Substitutions in a nanobody against a HicA family toxin

The target is a bacterial HicA family toxin from a type II toxin-antitoxin system: MPPKIRQLVADLRKAGFDNTGRGKGSHRQYEHRASGTVATICGHDGDDAKPYLVKHVREKIEEAKSKGA

The starting binder is a nanobody (VHH) of 124 residues: EVQLVESGGGVVQPGRSLRLSCAASGFTISDYFMHWVRQAPGKGLEWIGNISRGGYTNYNPSLKSLVTISRDDSTNTLYLQMNSLRAEDTAIYYCARGKDPDFPSQDPRYFDSWGKGTLVTVSS

Here is the predicted structure of the unmutated complex.
């Protein structure tokens, strides 16, 4: 079962990312301020996350941690 | 109880600057998107801008060069700096709290708490 978008948002927040408010429509931009790493979420919290988005979020969280998060 | 109290309004001459304050109580302003909105006489609400939980600012493109939003977390206070004021900037200025800290909106229907407003009159 794919995770919900809300789980990806929760993962980003747990990793120190904050919503910047710069997204349009269903796109939300999250930034890890210490590293400058940016992740973009598309879709609503109740939607299933597509595989590419799950990978994107995982990679951005790892990138932020490797840069000294 | 959530309260927002604006201050700093008054009569100013065109070309001058003014800084408005919004004192918040009953919640921590750095947990929400906080917004400034204005309403000119006989007009609808106009969104000015917001500041995110992380301190990122977003502005109405038509006002971006004239305004700066900031926040002092230690005093739980939101600010609006306005420069080069014009007669068309005469309005009641409101601060407001965004309903969803993870789903920002510029639509006032999604603001769940409002101040009473502070009047700014730009007159020569």
């Amino acid at each position: 079962m794919p995770p919900k978008i809300r789980q990806l948002v929760a993962d980003l927040r747990k990793a120190g990312f904050d919503n910047t408010g710069r997204g349009k429509g269903s796109h939300r931009q999250y930034e890890h301020r210490a590293s400058g790493t940016v992740a973009t979420i598309c879709g609503h919290d109740g939607d299933d996350a597509k595989p590419y988005l799950v990978k994107h979020v995982r990679e951005k969280i790892e990138e932020a941690k490797s840069k000294g998060a | 109880e959530v309260q927002l109290v604006e201050s700093g309004g008054g009569v100013v001459q065109p070309g001058r600057s003014l800084r408005l304050s919004c004192a918040a109580s009953g919640f921590t302003i750095s947990d929400y998107f906080m917004h400034w909105v204005r309403q000119a006489p006989g007009k609808g609400l106009e969104w000015i801008g917001n500041i995110s939980r992380g301190g990122y600012t977003n502005y109405n493109p038509s006002l971006k060069s004239l305004v700066t939003i900031s926040r002092d977390d230690s005093t739980n206070t939101l600010y609006l700096q306005m420069n080069s004021l014009r007669a068309e900037d005469t309005a009641i200025y409101y601060c407001a709290r965004g309903k969803d800290p993870d789903f920002p909106s510029q639509d006032p229907r999604y603001f769940d708490s409002w101040g009473k407003g502070t009047l700014v009159t730009v007159s020569s």

The site centers on the target loop running from D18 to R22, together with R13 on a helix, R28 and Y30 on a strand, and R33, H44 and D45 in other loops. The nanobody meets it with F33 of CDR1, which rests on target N19, T20 and G21, and with several residues of CDR2 and CDR3. Numbering is sequential along each chain and follows no antibody scheme.

All structures and binding outcomes here are computer predictions, and none has been measured. Each round makes one substitution in the parent sequence, the best design so far, and compares the variant with it.

1. The substitution R53->V replaces a CDR2 arginine that lies close to the like charge of target R13. Predicted affinity is essentially unchanged, so the parent sequence keeps arginine. The valine only grazes target D18. Any relief from charge repulsion apparently brings no net benefit in this setting.

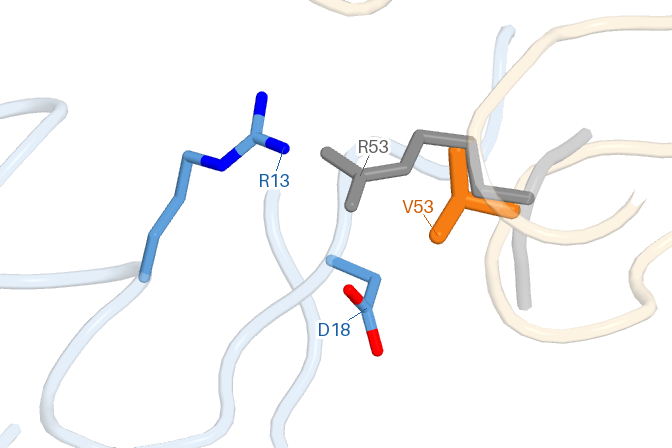
R53->V beside target R13 and D18, with the old side chain gray, the new one orange and target residues blue. Only one of the repeated predictions is pictured each time, with dashes for its possible hydrogen bonds; only those that persist from model to model count as bonds in the text.

2. In CDR2, G54->Y puts a large ring on a residue whose backbone hydrogen bonds to target R33. The change is expected to reduce affinity, and glycine stays. The variant cannot be placed reliably on the target, so its contacts are unknown. Tyrosine may crowd the loop or disfavor a backbone shape that glycine adopts easily.

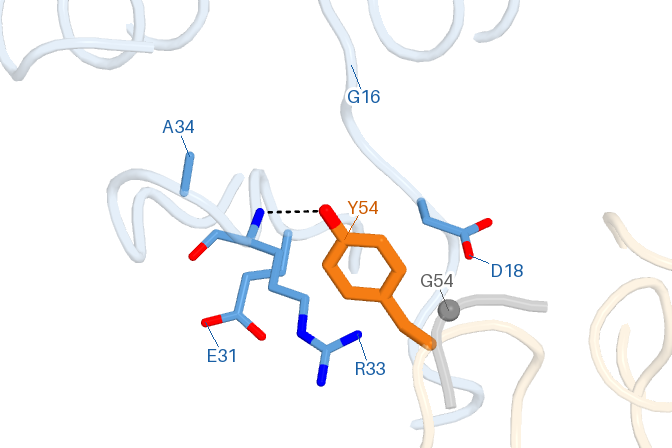
G54->Y with target G16, D18, E31, R33 and A34.

3. D102->Y alters a CDR3 aspartate that forms a salt bridge with target R13 and backbone hydrogen bonds with target N19 and R28. Reduced affinity is expected, and the substitution is dropped. No dependable binding geometry emerges. Tyrosine is neutral and much larger, so both lost charge pairing and crowding are plausible causes.

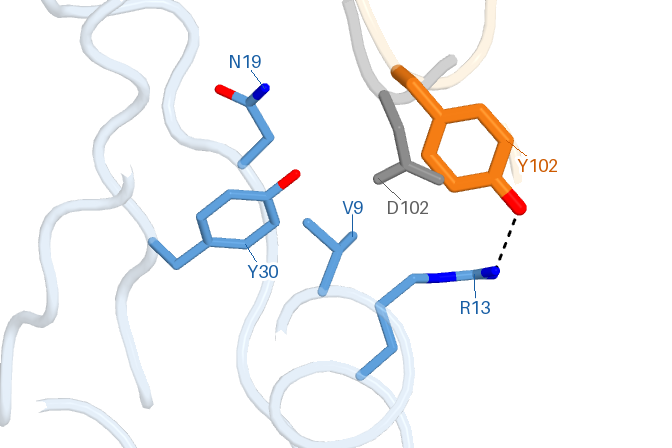
D102->Y with target V9, R13, N19 and Y30.

4. D102->G removes the side chain of the same aspartate, the partner of target R13. This is expected to reduce affinity, and D102 remains. The modelled complex is again uncertain. Since glycine cannot crowd anything, the missing carboxylate is the simplest explanation that covers both substitutions.

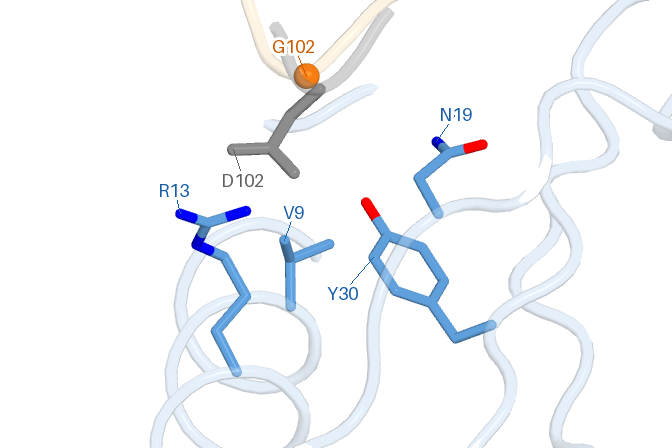
D102->G overlaid on the parent's pose, with target V9, R13, N19 and Y30.

5. Y56->A trims a CDR2 tyrosine that lies against target T20, E31 and R33. The substitution is expected to enhance affinity, and the variant becomes the parent sequence. Alanine touches only target T20. Elsewhere, binder R53 gains a salt bridge with target D18, and binder F103 shifts from target H44 to D45. These changes suggest that removing the ring lets the nanobody settle more comfortably: a residue can touch a lot of surface and still hinder the fit.

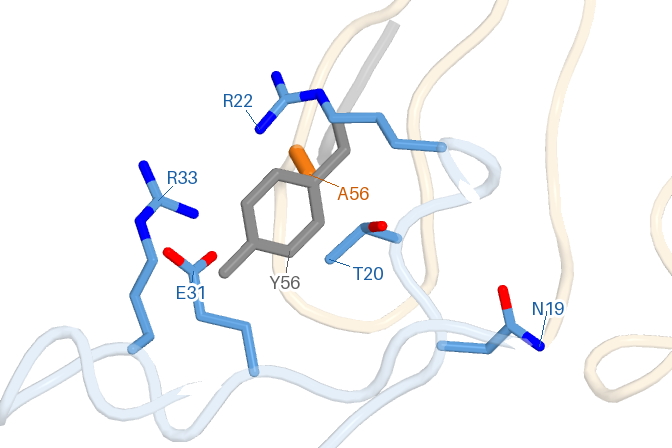
Y56->A with target N19, T20, R22, E31 and R33.

6. S52->L enlarges a CDR2 serine that sits against target T20. Affinity is expected to be sharply reduced, so serine is retained. The prediction offers no trustworthy arrangement of the two proteins. There is probably too little room beside the target loop for a branched leucine.

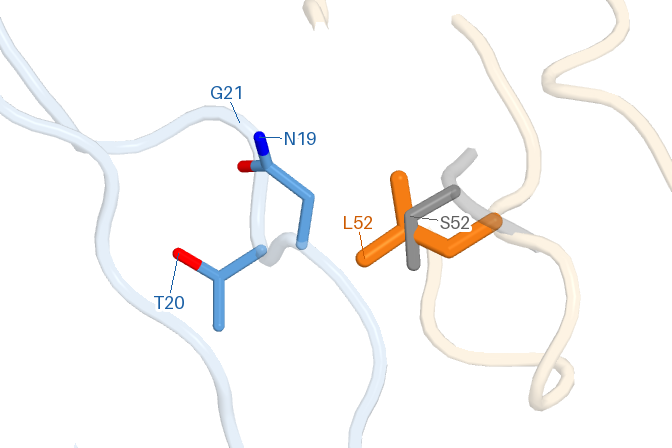
S52->L with target N19, T20 and G21.

7. In CDR3, F103->W exchanges a phenylalanine that contacts target R28 and D45 for a larger aromatic residue. Enhanced affinity is expected, and W103 joins A56 in the parent sequence. Tryptophan lies against target S26, R28 and H44 and hydrogen bonds to D45. The indole likely suits this spot because it offers both a broad face for the arginine and an NH donor for the aspartate, a donor that phenylalanine lacks.

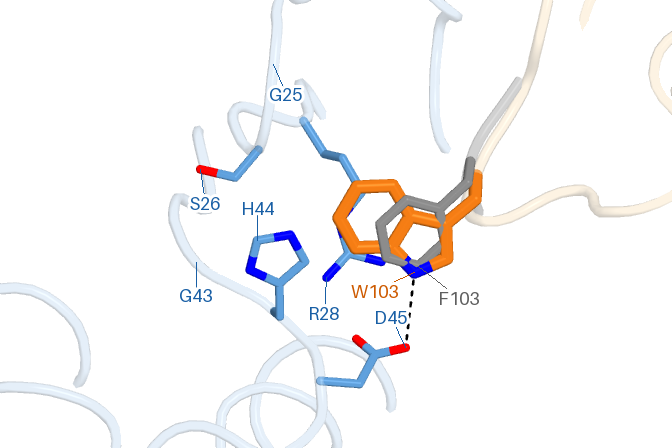
F103->W with target S26, R28, H44 and D45.

8. D102->Y is now made in the parent sequence carrying A56 and W103. Here the aspartate packs and pairs its charge with target R13, makes backbone hydrogen bonds with N19 and R28, and also hydrogen bonds to target Y30. The substitution is expected to reduce affinity greatly and is not kept. The variant's placement is unresolved, but tyrosine presumably cannot reproduce this compact polar network.

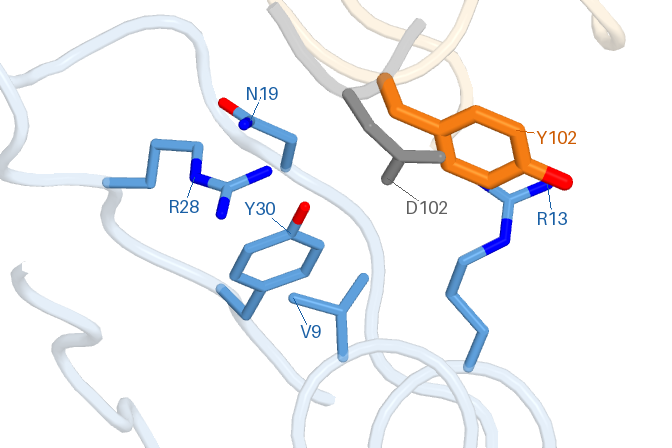
D102->Y overlaid on the parent's pose, with target R13, N19, R28 and Y30.

9. R53->V is made in the current parent sequence, where the arginine is still near target R13 but also rests on target D18 and forms a salt bridge with it. The change is expected to enhance affinity, and V53 is carried forward with A56 and W103. Valine keeps the packing against D18 without bringing positive charge near R13, which may outweigh the lost salt bridge. In round 1, valine hardly reached D18 and made no difference, so its value seems to depend on how the other substitutions seat the loop.

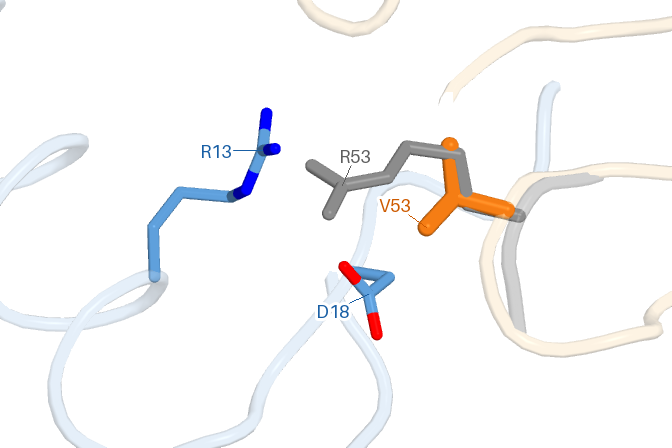
R53->V with target R13 and D18.

10. N58->D turns an amide into a carboxylate at a CDR2 position that hydrogen bonds to the backbone of target T20 and to target R22. A large reduction in affinity is expected, and asparagine stays. No reliable complex is obtained. An acid might seem a good match for R22, but aspartate cannot donate a hydrogen bond from its side chain, and the T20 backbone may require one.

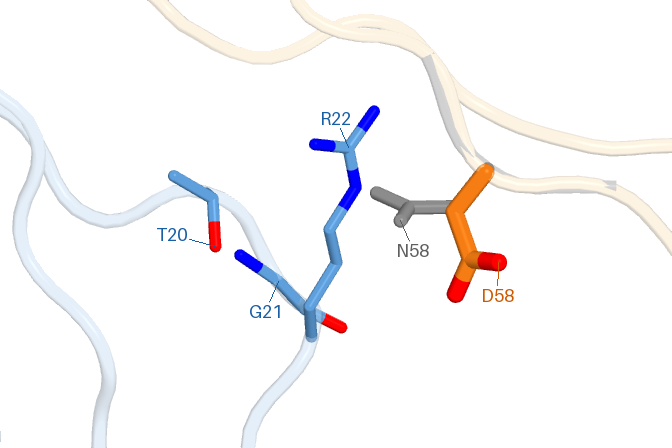
N58->D overlaid on the parent's pose, with target T20, G21 and R22.

11. P104->L replaces a CDR3 proline that now contacts target N19. This is expected to reduce affinity markedly, leaving the parent sequence as it was. The variant has no well-defined position on the target. Proline restricts the backbone and may hold binder D102 and W103 in place, although the bulk of leucine could also be responsible.

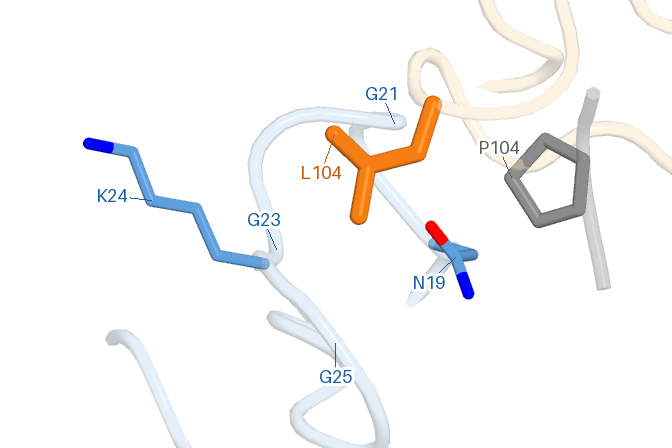
P104->L overlaid on the parent's pose, with target N19, G21 and G23 to G25.

12. S52->Q gives the serine next to target T20 a longer side chain that is still polar. Greatly reduced affinity is expected, and S52 is kept. The new contacts cannot be assigned with confidence. Because glutamine and leucine fare alike despite their different polarity, size is the likely constraint.

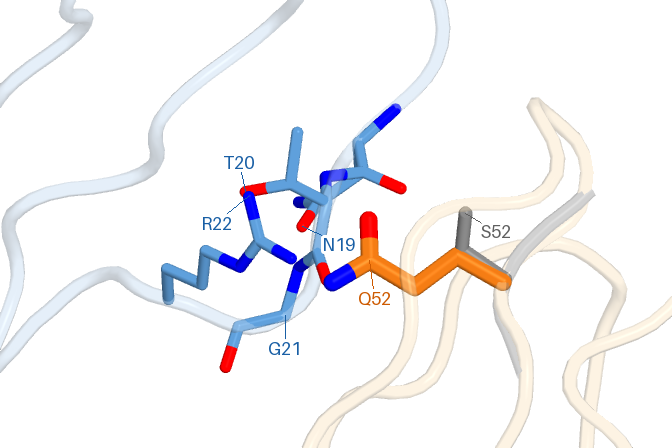
S52->Q overlaid on the parent's pose, with target N19 to R22.

13. D102->S puts a small hydroxyl side chain in place of the aspartate, which now touches target V9 as well as R13, N19, R28 and Y30. The substitution is expected to reduce affinity severely and is set aside. The bound geometry is uncertain. Serine can form hydrogen bonds but not a salt bridge, which suggests that polarity alone is insufficient here.

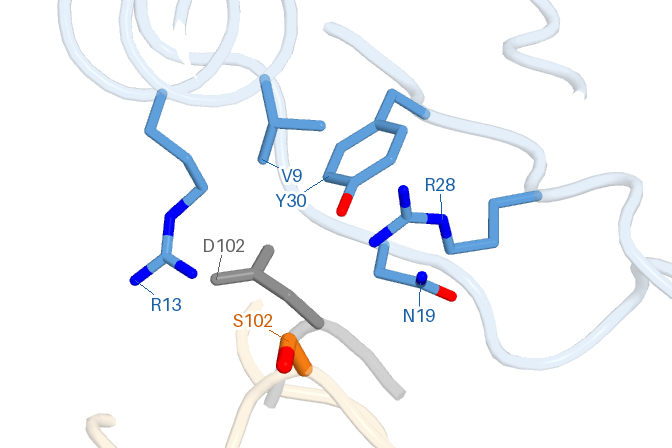
D102->S overlaid on the parent's pose, with target V9, R13, N19, R28 and Y30.

14. W103->S removes the indole that lies on target S26 and R28 and hydrogen bonds to D45. Affinity is expected to be much reduced, so tryptophan remains. Serine makes no lasting contact with the target. Binder N58 also loses its hydrogen bond to target R22, and binder D102 its backbone bond to target R28, implying that the ring helps to steady other parts of the interface.

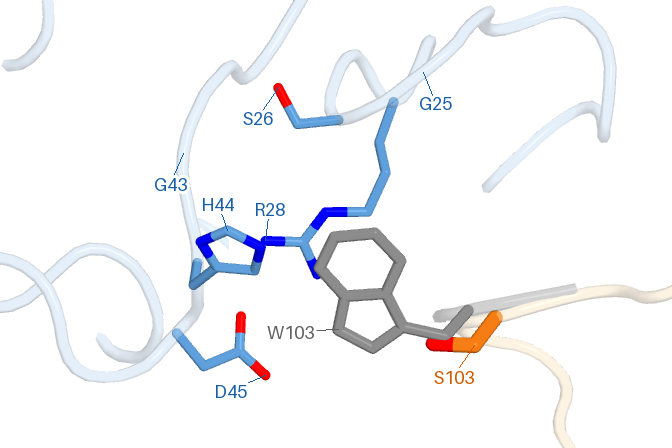
W103->S with target S26, R28, H44 and D45.

15. N58->S shortens the residue that links the backbone of target T20 with target R22. The change is expected to reduce affinity strongly, and the parent sequence keeps N58. Serine merely brushes both partners, probably because it is too short to bond with them. Taken with the aspartate variant, this points to a need for both the reach and the donor group of the amide.

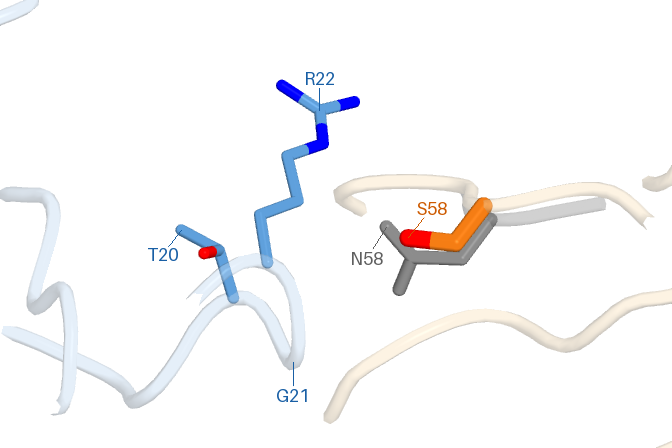
N58->S with target T20, G21 and R22.

16. D102->E adds one methylene to the acid that contacts target V9, R13, N19, R28 and Y30. A steep reduction in affinity is expected, and aspartate is retained. Glutamate keeps the R13 salt bridge and the bonds to N19 and Y30, and even adds a salt bridge with R28. However, it loses the packing on V9 and R13 and the backbone bond to R28. Binder V53 also leaves target D18, and binder W103 loses its bond to target D45. The longer side chain appears to displace its surroundings, so length matters along with charge.

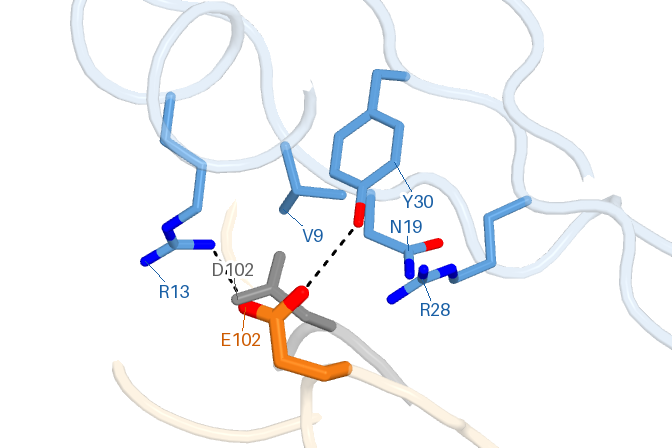
D102->E with target V9, R13, N19, R28 and Y30.

17. G55->S adds a small side chain to a CDR2 glycine whose backbone hydrogen bonds to target R33. Affinity is expected to stay about the same, and glycine is kept. Serine makes only glancing contact with R33, which suggests that this particular hydrogen bond contributes little.

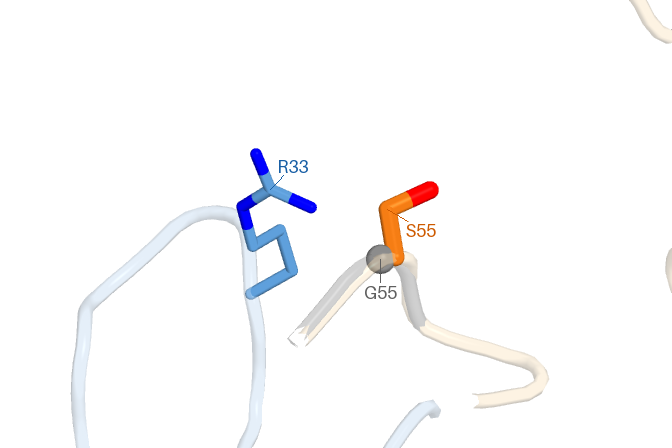
G55->S with target R33.

18. W103->T places a short, branched side chain where tryptophan meets target S26, R28 and D45. It is expected to reduce affinity greatly and is not adopted. Threonine scarcely reaches R28, and binder N58 again loses its bond to target R22. As with serine, a hydroxyl seems unable to stand in for the broad aromatic surface.

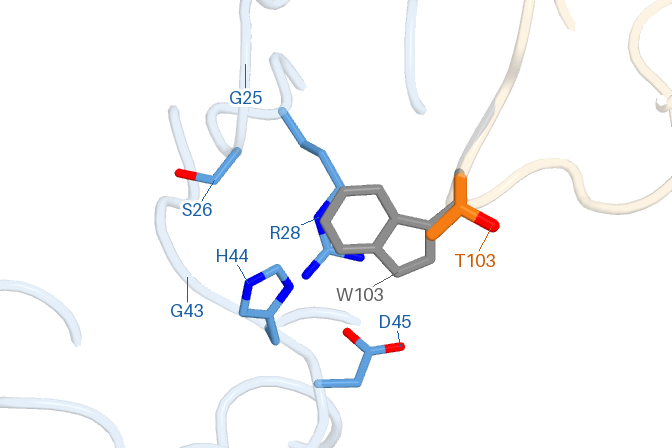
W103->T with target S26, R28, H44 and D45.

The best design of the series carries R53->V, Y56->A and F103->W: EVQLVESGGGVVQPGRSLRLSCAASGFTISDYFMHWVRQAPGKGLEWIGNISVGGATNYNPSLKSLVTISRDDSTNTLYLQMNSLRAEDTAIYYCARGKDPDWPSQDPRYFDSWGKGTLVTVSS

Together, these substitutions are expected to enhance affinity greatly over the starting nanobody, although the modelled interface is only moderately certain.

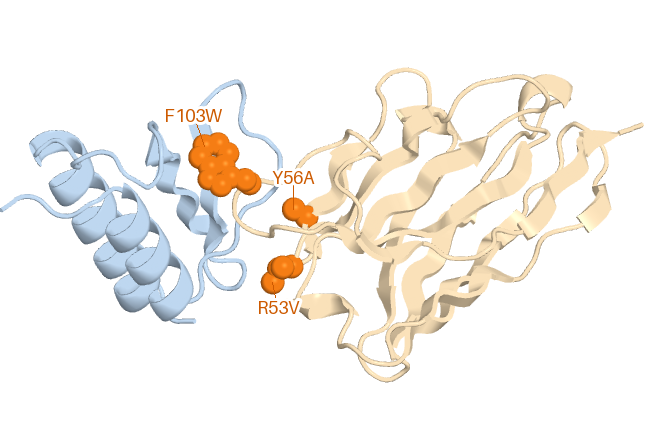
The whole final complex, with the target pale blue, the binder pale orange and the side chains that differ from the start as orange spheres.

The predictions favor a binder anchored by three consecutive CDR3 residues. Position 102 calls for aspartate, whose charge and length suit target R13 and Y30 while preserving backbone bonds with N19 and R28. Position 103 calls for a large aromatic residue, preferably tryptophan, to cover target S26 and R28 and bond to D45. At 104, proline against target N19 is much preferred to leucine.

In CDR2, the predictions favor compact residues along the target's D18 to R22 loop: serine at 52 and alanine at 56 against T20, valine at 53 against D18 once A56 and W103 are present, and asparagine at 58 bonding to T20 and R22. Glycine is preferred to tyrosine at 54, while 55 tolerates serine. Binder F33 and the backbone of T57 also contact this target loop, but neither position is varied. The changes to avoid are added bulk at 52, 54 or 56, an acid or a shorter side chain at 58, a small residue at 103, and replacement of D102, even by glutamate.